# Shaping a minibinder for a MurNAc-LAA domain protein

The target is a MurNAc-LAA domain-containing protein from Bacillota, possibly just one domain of it. Its binding site combines largely hydrophobic helix surfaces, a strand available for backbone pairing, and nearby loops.

Target sequence: MALKGVVIDAGHGGSDPGASGNGIVEKDLTLLISKYMYDRLRELGIPTYITRTTDETIDSTERTNRIKNAFGTSKDVIVISNHINAGGANGKNVGKV

Starting binder, 92 residues: EEEFVEEEFEDEDGIVYTIVYFPPEEPDPTLRRLLESMLEFARLQWELLRRMKVDPSKARVNFIASDPADGKLYKEVVLRPSAALRERLRRQ

Structure prediction before any mutation:
Amino acid sequence: MALKGVVIDAGHGGSDPGASGNGIVEKDLTLLISKYMYDRLRELGIPTYITRTTDETIDSTERTNRIKNAFGTSKDVIVISNHINAGGANGKNVGKV
Amino acid sequence: EEEFVEEEFEDEDGIVYTIVYFPPEEPDPTLRRLLESMLEFARLQWELLRRMKVDPSKARVNFIASDPADGKLYKEVVLRPSAALRERLRRQ
């Protein structure tokens, strides 16, 4: 069975910049690679949705909604997300252990 | 022994690739091409970090393919520096 669609989750955005260092902000890099993936998959003829194309804030509920509403949640839909960790100390106190 | 596949290898630059893959029973050709493209995208993102002079000893790139319904993992690709590369960079 053919793949129905791919959802690209461009992480962070807006008020959530992600990690930063060496003049780089993670939300910008995740958006860059996500837009590239979007274009590349479309060139391959794969139906593709991307969760954001701008520097916008998407809370977790809205992000989940966009992911699930793009192509539905059947087994022939895939979500691809990417993460960049540039130091590990960019998050807040997460209450470890 | 077959529930998942794990592969790890290191390239000439000291970058370690870890791939975890939970193969579907009958993957179609389009799904295979998508999953192969994940490695290409991860390599591209690593190259972007290198061109922007991000210290690789502090960098990690992670691409995850999952099920939208419940988050079940299909494939994860992680790029990170080898221990030897981290040690050399720490001593600079």

All structures and outcomes here, however plausible, are computed rather than measured.

The binder's first helix lies across target side chains including Ile33, Tyr36 and Leu41, while its third strand pairs with the target from Val79 to Asn85. Each design makes swaps in the reference, the best binder so far. Swaps carry forward only when their design becomes the reference.

## The helix face and its neighbors

Binder loop residue Asp28 touches target Met1. On the binder's helix, Leu44 meets target Ile33 and Tyr36, and Leu49 meets target Leu29 and Ile84. How does predicted affinity change with D28P, L44N and L49Y?

Result: It falls sharply. Pro28 shifts to target Ile78, Asn44 loses steady contact, and Tyr49 keeps only Ile84. Lost hydrophobic packing is a likely cause.

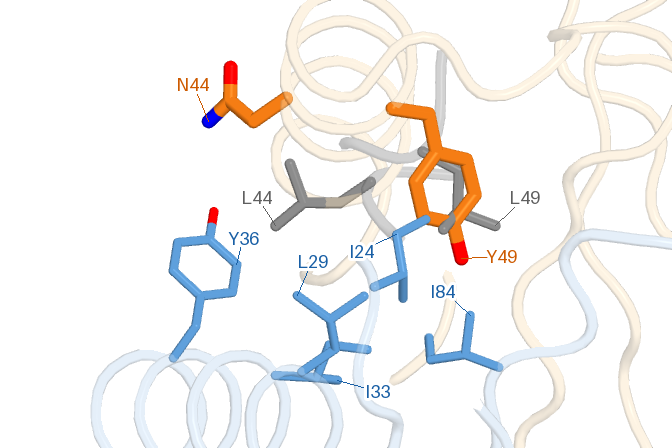
L49Y and L44N near target Leu29, Ile33, Tyr36 and Ile84, with old side chains gray, new ones orange and target residues blue. Each close-up shows one of several predicted models, with close polar atoms joined by dashes; the text goes by what most predictions agree on, which may be fewer bonds.

The binder's helical Glu40 forms a salt bridge with target Arg40, Leu44 covers target Ile33 and Tyr36, and strand residue Ser66 pairs with target Val79. Is looser binding expected after E40D, L44V and S66R?

Result: Yes, looser binding is predicted. Val44 keeps both partners and Arg66 adds a hydrogen bond to target Ser81, but Asp40 seems too short for the salt bridge.

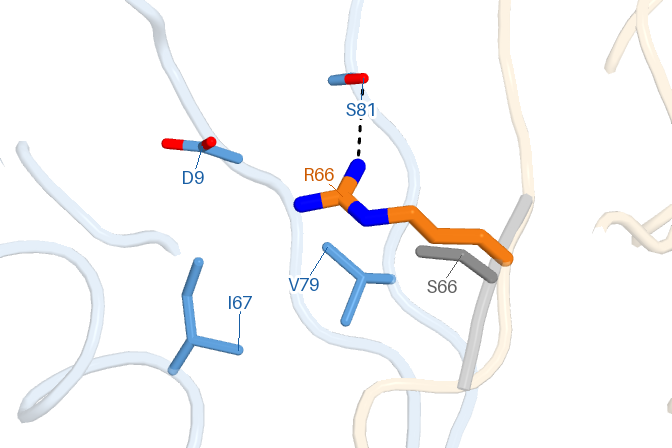
S66R near target Val79 and Ser81.

Binder Phe41 sits mid-helix against target Tyr36, Met37, Arg40 and Leu41, while loop residue Lys58 shares a backbone hydrogen bond with target Gly87. What is the predicted effect of F41A and K58W on binding?

Result: Strongly negative. Ala41 reaches only Tyr36 and Met37. Trp58 trades its hydrogen bond for packing around target Ile24, apparently too little to replace the missing ring.

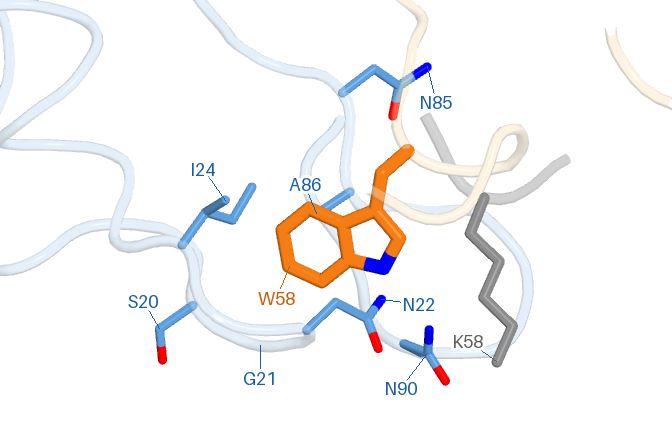
K58W near target Asn22, Ile24 and Ala86.

On the binder's helix, Leu34 nestles among target Val6, Leu41, Ile78 and Ile80, and Met52 spans target Ile24 and Leu29. Strand residue Phe63 meets target Ile33, Met37 and Asn82. Where do L34I, M52I and F63Y take predicted affinity?

Result: Far down. Ile34 touches only target Val6 and Ile46, Ile52 loses Leu29, and Tyr63 loses Ile33. Isoleucine, branching near the backbone, may fit these spaces poorly.

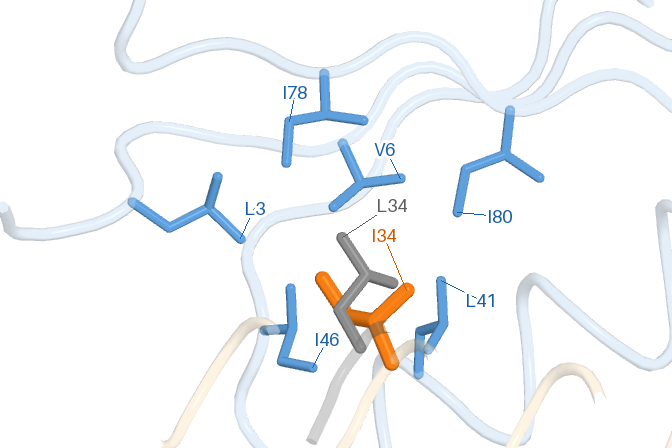
L34I among target Val6, Leu41, Ile46 and Ile80.

Binder Leu44 rests on target Ile33 and Tyr36, and loop residue Asp55 grazes target Asn22. Should L44K and D55S weaken binding?

Result: Yes, predicted binding weakens. Lys44 keeps both partners, but its charge may suit this hydrophobic patch poorly.

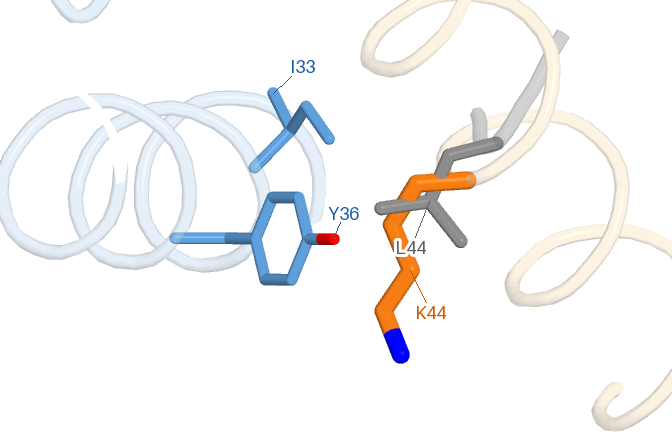
L44K beside target Ile33 and Tyr36.

## The paired strand, its loop and the helix alongside

Binder Met52 touches target Ile24 and Leu29, and strand residue Ile64 pairs with target Ser81. What is the predicted effect of M52L and I64A?

Result: Negative. Ala64 preserves the backbone bond, but Leu52 loses Leu29, perhaps lacking methionine's reach.

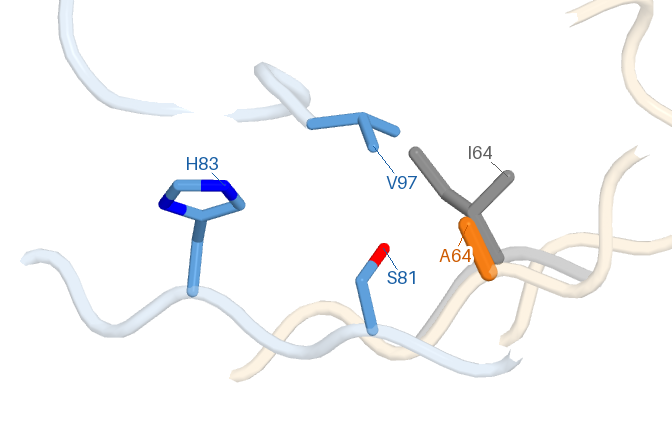
I64A near target Ser81 and His83.

The binder's helical Leu48 has no steady partner, while loop residue Pro68 touches target Thr73, Val77 and Val79. How does predicted affinity respond to L48F and P68L?

Result: It rises, and this design becomes the reference. Phe48 reaches target Leu32 and Ile33. Leu68 adds target Ile67 and a backbone hydrogen bond with Val77, plausibly because leucine has the amide hydrogen that proline lacks. Either swap could be responsible.

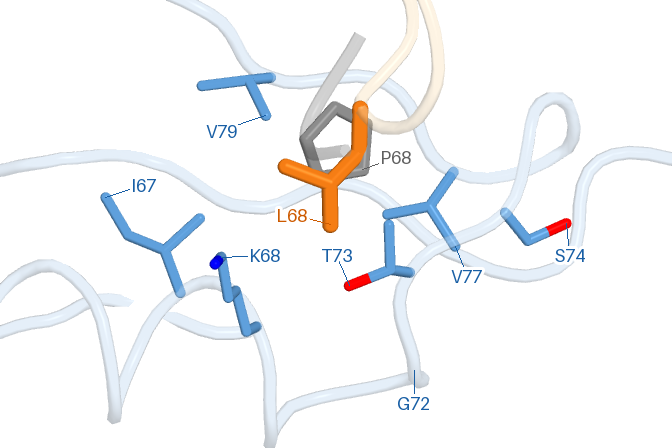
P68L among target Ile67, Thr73, Val77 and Val79.

On the binder's helix, Arg33 brushes target Leu44 and Ile46, and Gln45 lies against target Ile33 and Ile84. Will the target be held less tightly after R33L and Q45N?

Result: Yes, less tightly in the prediction. Leu33 settles on target Leu44 and Asn45 keeps both partners, so the contacts leave the decline unexplained.

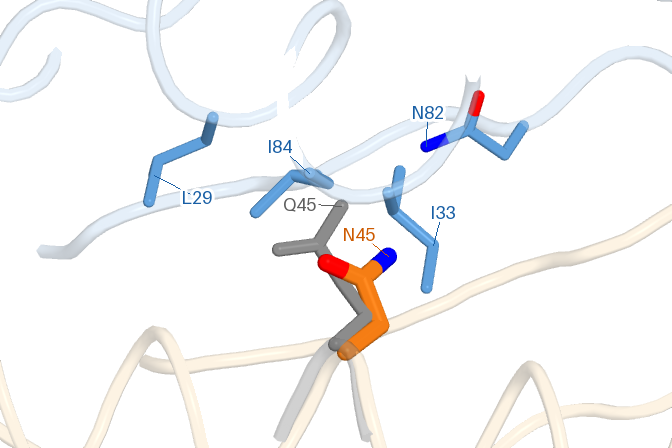
Q45N near target Ile33, Asn82 and Ile84.

Binder Leu34 contacts target Val6, Leu41, Ile78 and Ile80, while Phe63 contacts target Ile33, Met37 and Asn82. What is the expected effect of L34F and F63W?

Result: Strongly negative. Phe34 keeps just Leu41 and Ile80, and Trp63 just Asn82, suggesting that the added bulk fits badly.

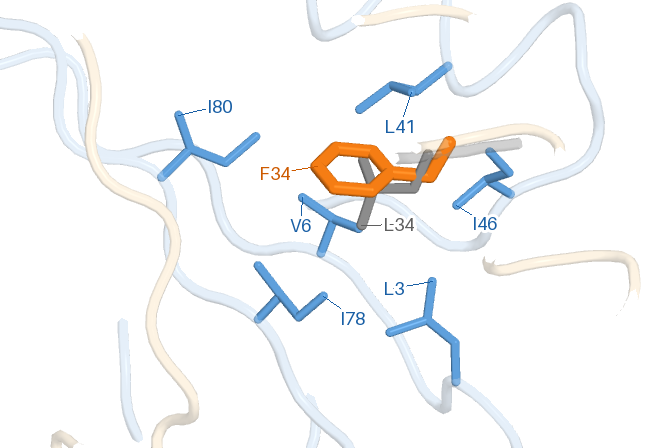
L34F among target Val6, Leu41, Ile78 and Ile80.

The binder's helical Leu31 touches target Met1 and Ile78, Phe48 covers target Leu32 and Ile33, and Leu68 sits around target Val77. What happens to predicted affinity with L31G, F48L and L68F?

Result: It drops steeply, and no reliable bound arrangement emerges. Glycine may destabilize the helix, but there are no trustworthy contacts to interpret.

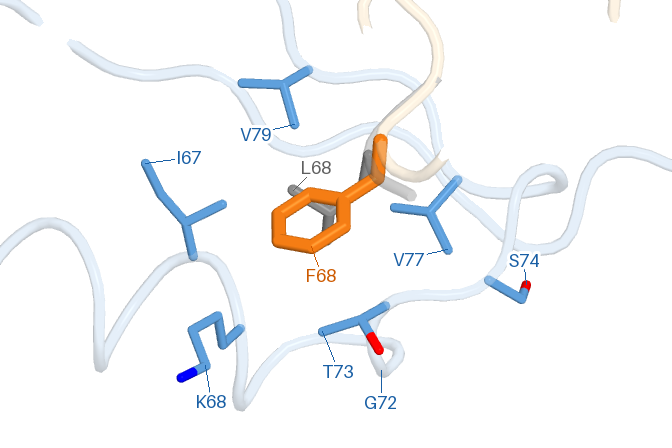
L68F with target Ile67, Val77 and Val79.

## Across the helix and strand

Binder Arg33 skims target Leu44 and Ile46, and strand residue Val61 skims target His83. Is weaker binding expected from R33Y and V61L?

Result: Yes, much weaker binding is predicted. Leu61 gains target Ile84, but Tyr33 finds no steady partner. The helix loses contacts with target Ile33, Tyr36 and Ile46, perhaps because it shifts.

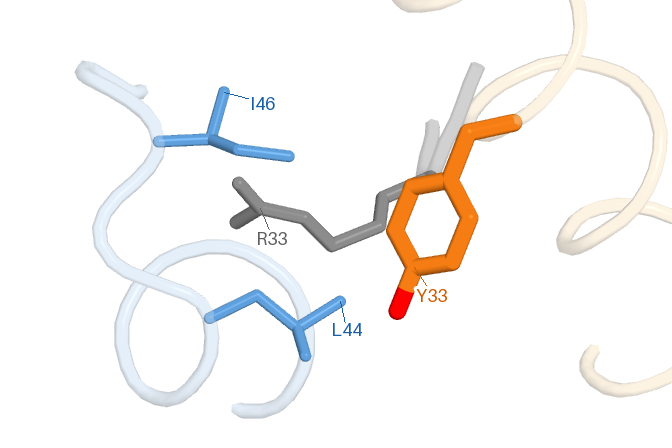
R33Y near target Leu44 and Ile46.

Binder Asp28 touches target Met1, Phe48 meets target Leu32 and Ile33, and Phe63 meets target Ile33, Met37 and Asn82. How do D28L, F48W and F63I affect predicted binding?

Result: Neutral, roughly, so the reference stays. Leu28 adds target Ala2, Trp48 keeps both partners, and Ile63 makes only glancing contact. Gains and losses may cancel.

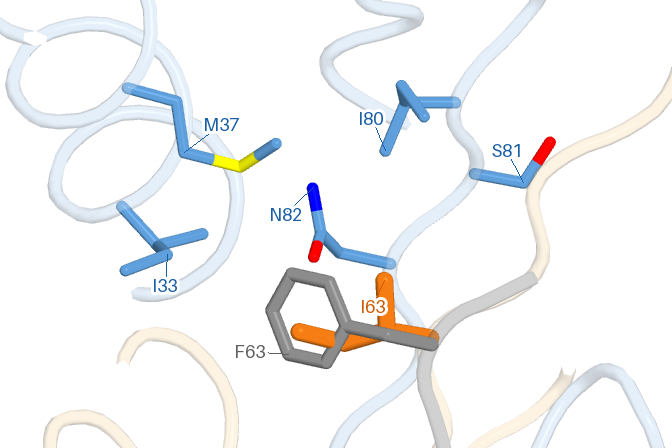
F63I near target Ile33, Met37 and Asn82.

The binder's helical Ser37 grazes target Leu41 and Leu44, its own Leu44 touches target Ile33 and Tyr36, and its Asn62 pairs with target His83. Which way does predicted affinity move with S37E, L44V and N62T?

Result: Up, making this design the reference. Glu37 leans on target Leu44 and takes over the salt bridge to target Arg40 from binder Glu40. Val44 and Thr62 preserve their positions' contacts. A better-placed charge or threonine's preference for strands could contribute.

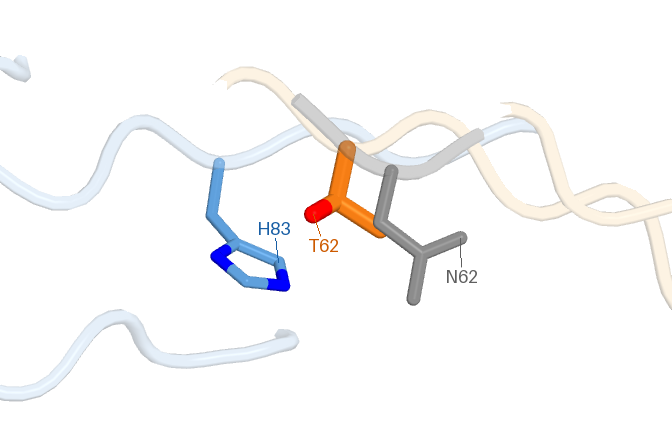
N62T beside target His83.

Binder Phe41 contacts target Tyr36, Met37, Arg40 and Leu41. Binder Lys58 meets target Asn22 and Gly87, and strand residue Arg60 pairs with target Asn85. Will F41L, K58M and R60K loosen binding?

Result: Yes, modelled binding loosens. Leu41 on the binder reaches only Tyr36 and Met37, Met58 moves to target Gly88, and Lys60 stays paired. Losing the ring or the Gly87 hydrogen bond may explain it.

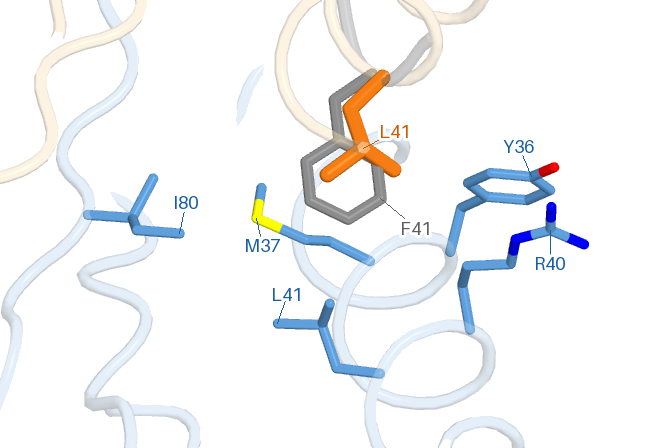
F41L against target Tyr36, Met37, Arg40 and Leu41.

Binder Glu40 now only brushes target Tyr36, while Ser66 pairs with target Val79. What is the predicted effect of E40L and S66R?

Result: Strongly negative. Local contacts hardly change and offer no clear explanation, although binder Ala69 loses its backbone bond to target Ser74.

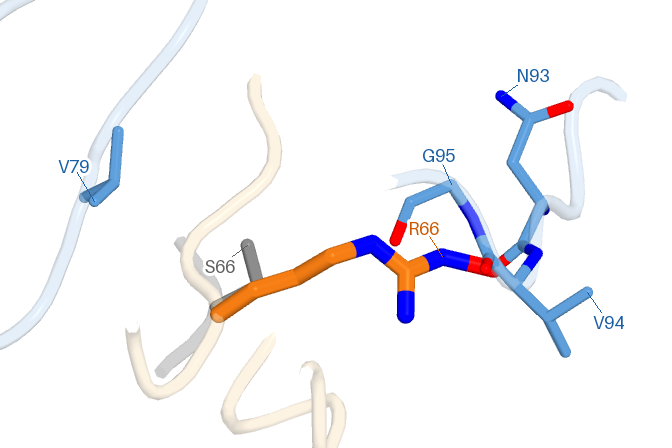
S66R near target Val79 and Val94.

Binder Gln45 touches target Ile33 and Ile84 and now hydrogen-bonds to target Asn82, while Ser66 pairs with target Val79. How does predicted affinity change with Q45N and S66R?

Result: It falls. Arg66 stays paired, but Asn45 retains only Ile33. The shorter amide may have trouble reaching Asn82.

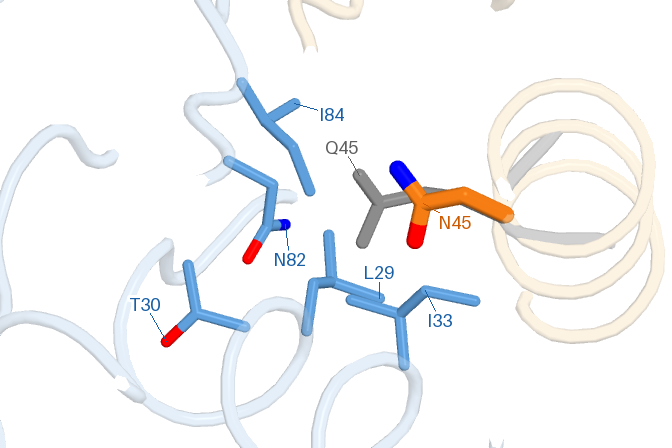
Q45N among target Ile33, Asn82 and Ile84.

Neither the binder's helical Met38 nor its loop residue Pro56 has a steady target partner. Will binding be less tight after M38L and P56L?

Result: No, it is predicted to be about equally tight, and the reference stays. Leu56 makes no lasting contact. Leu38 gains target Ile80 as binder Leu34 loses it, possibly an even trade.

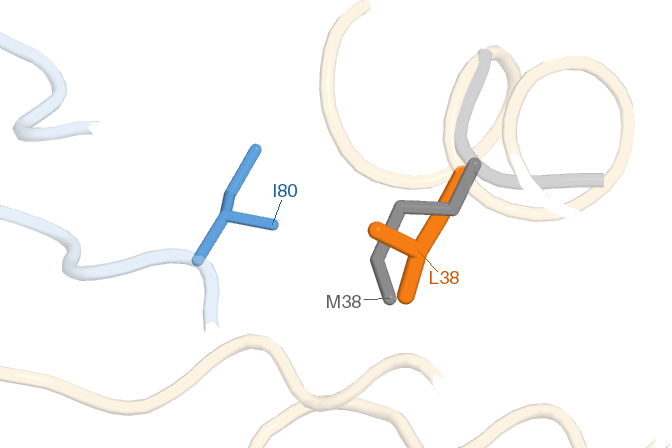
M38L beside target Ile80.

## The whole interface

The best design carries L48F and P68L together with S37E, L44V and N62T. Its interface is confidently modelled, and its predicted binding is far better than the starting binder's.

Final sequence: EEEFVEEEFEDEDGIVYTIVYFPPEEPDPTLRRLLEEMLEFARVQWEFLRRMKVDPSKARVTFIASDLADGKLYKEVVLRPSAALRERLRRQ

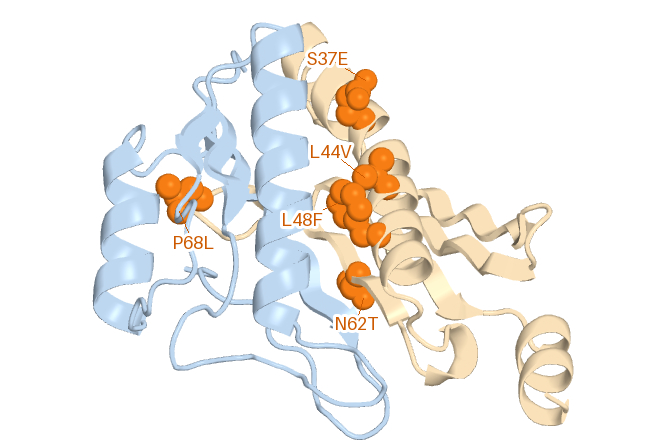
The final complex, with the target pale blue, the binder pale orange and side chains that differ from the start as orange spheres.

The predictions favor a hydrophobic helix face beside a paired strand, though grouped swaps leave individual roles tentative. On the binder's helix, they favor leucine at 34, phenylalanine at 41, a nonpolar residue at 44, an aromatic ring at 48, and the reach of Gln45 and Met52. Glutamate at 37 complements target Arg40. Binder positions 60, 62, 64 and 66 supply backbone hydrogen bonds, and leucine at 68 extends that pairing while adding packing.

Predicted binding is poorer in designs that reshape Leu34, shrink Phe41, shorten Gln45, or place a polar residue at 44, a branched one at 52 or arginine at 66, so these are the binder swaps to avoid.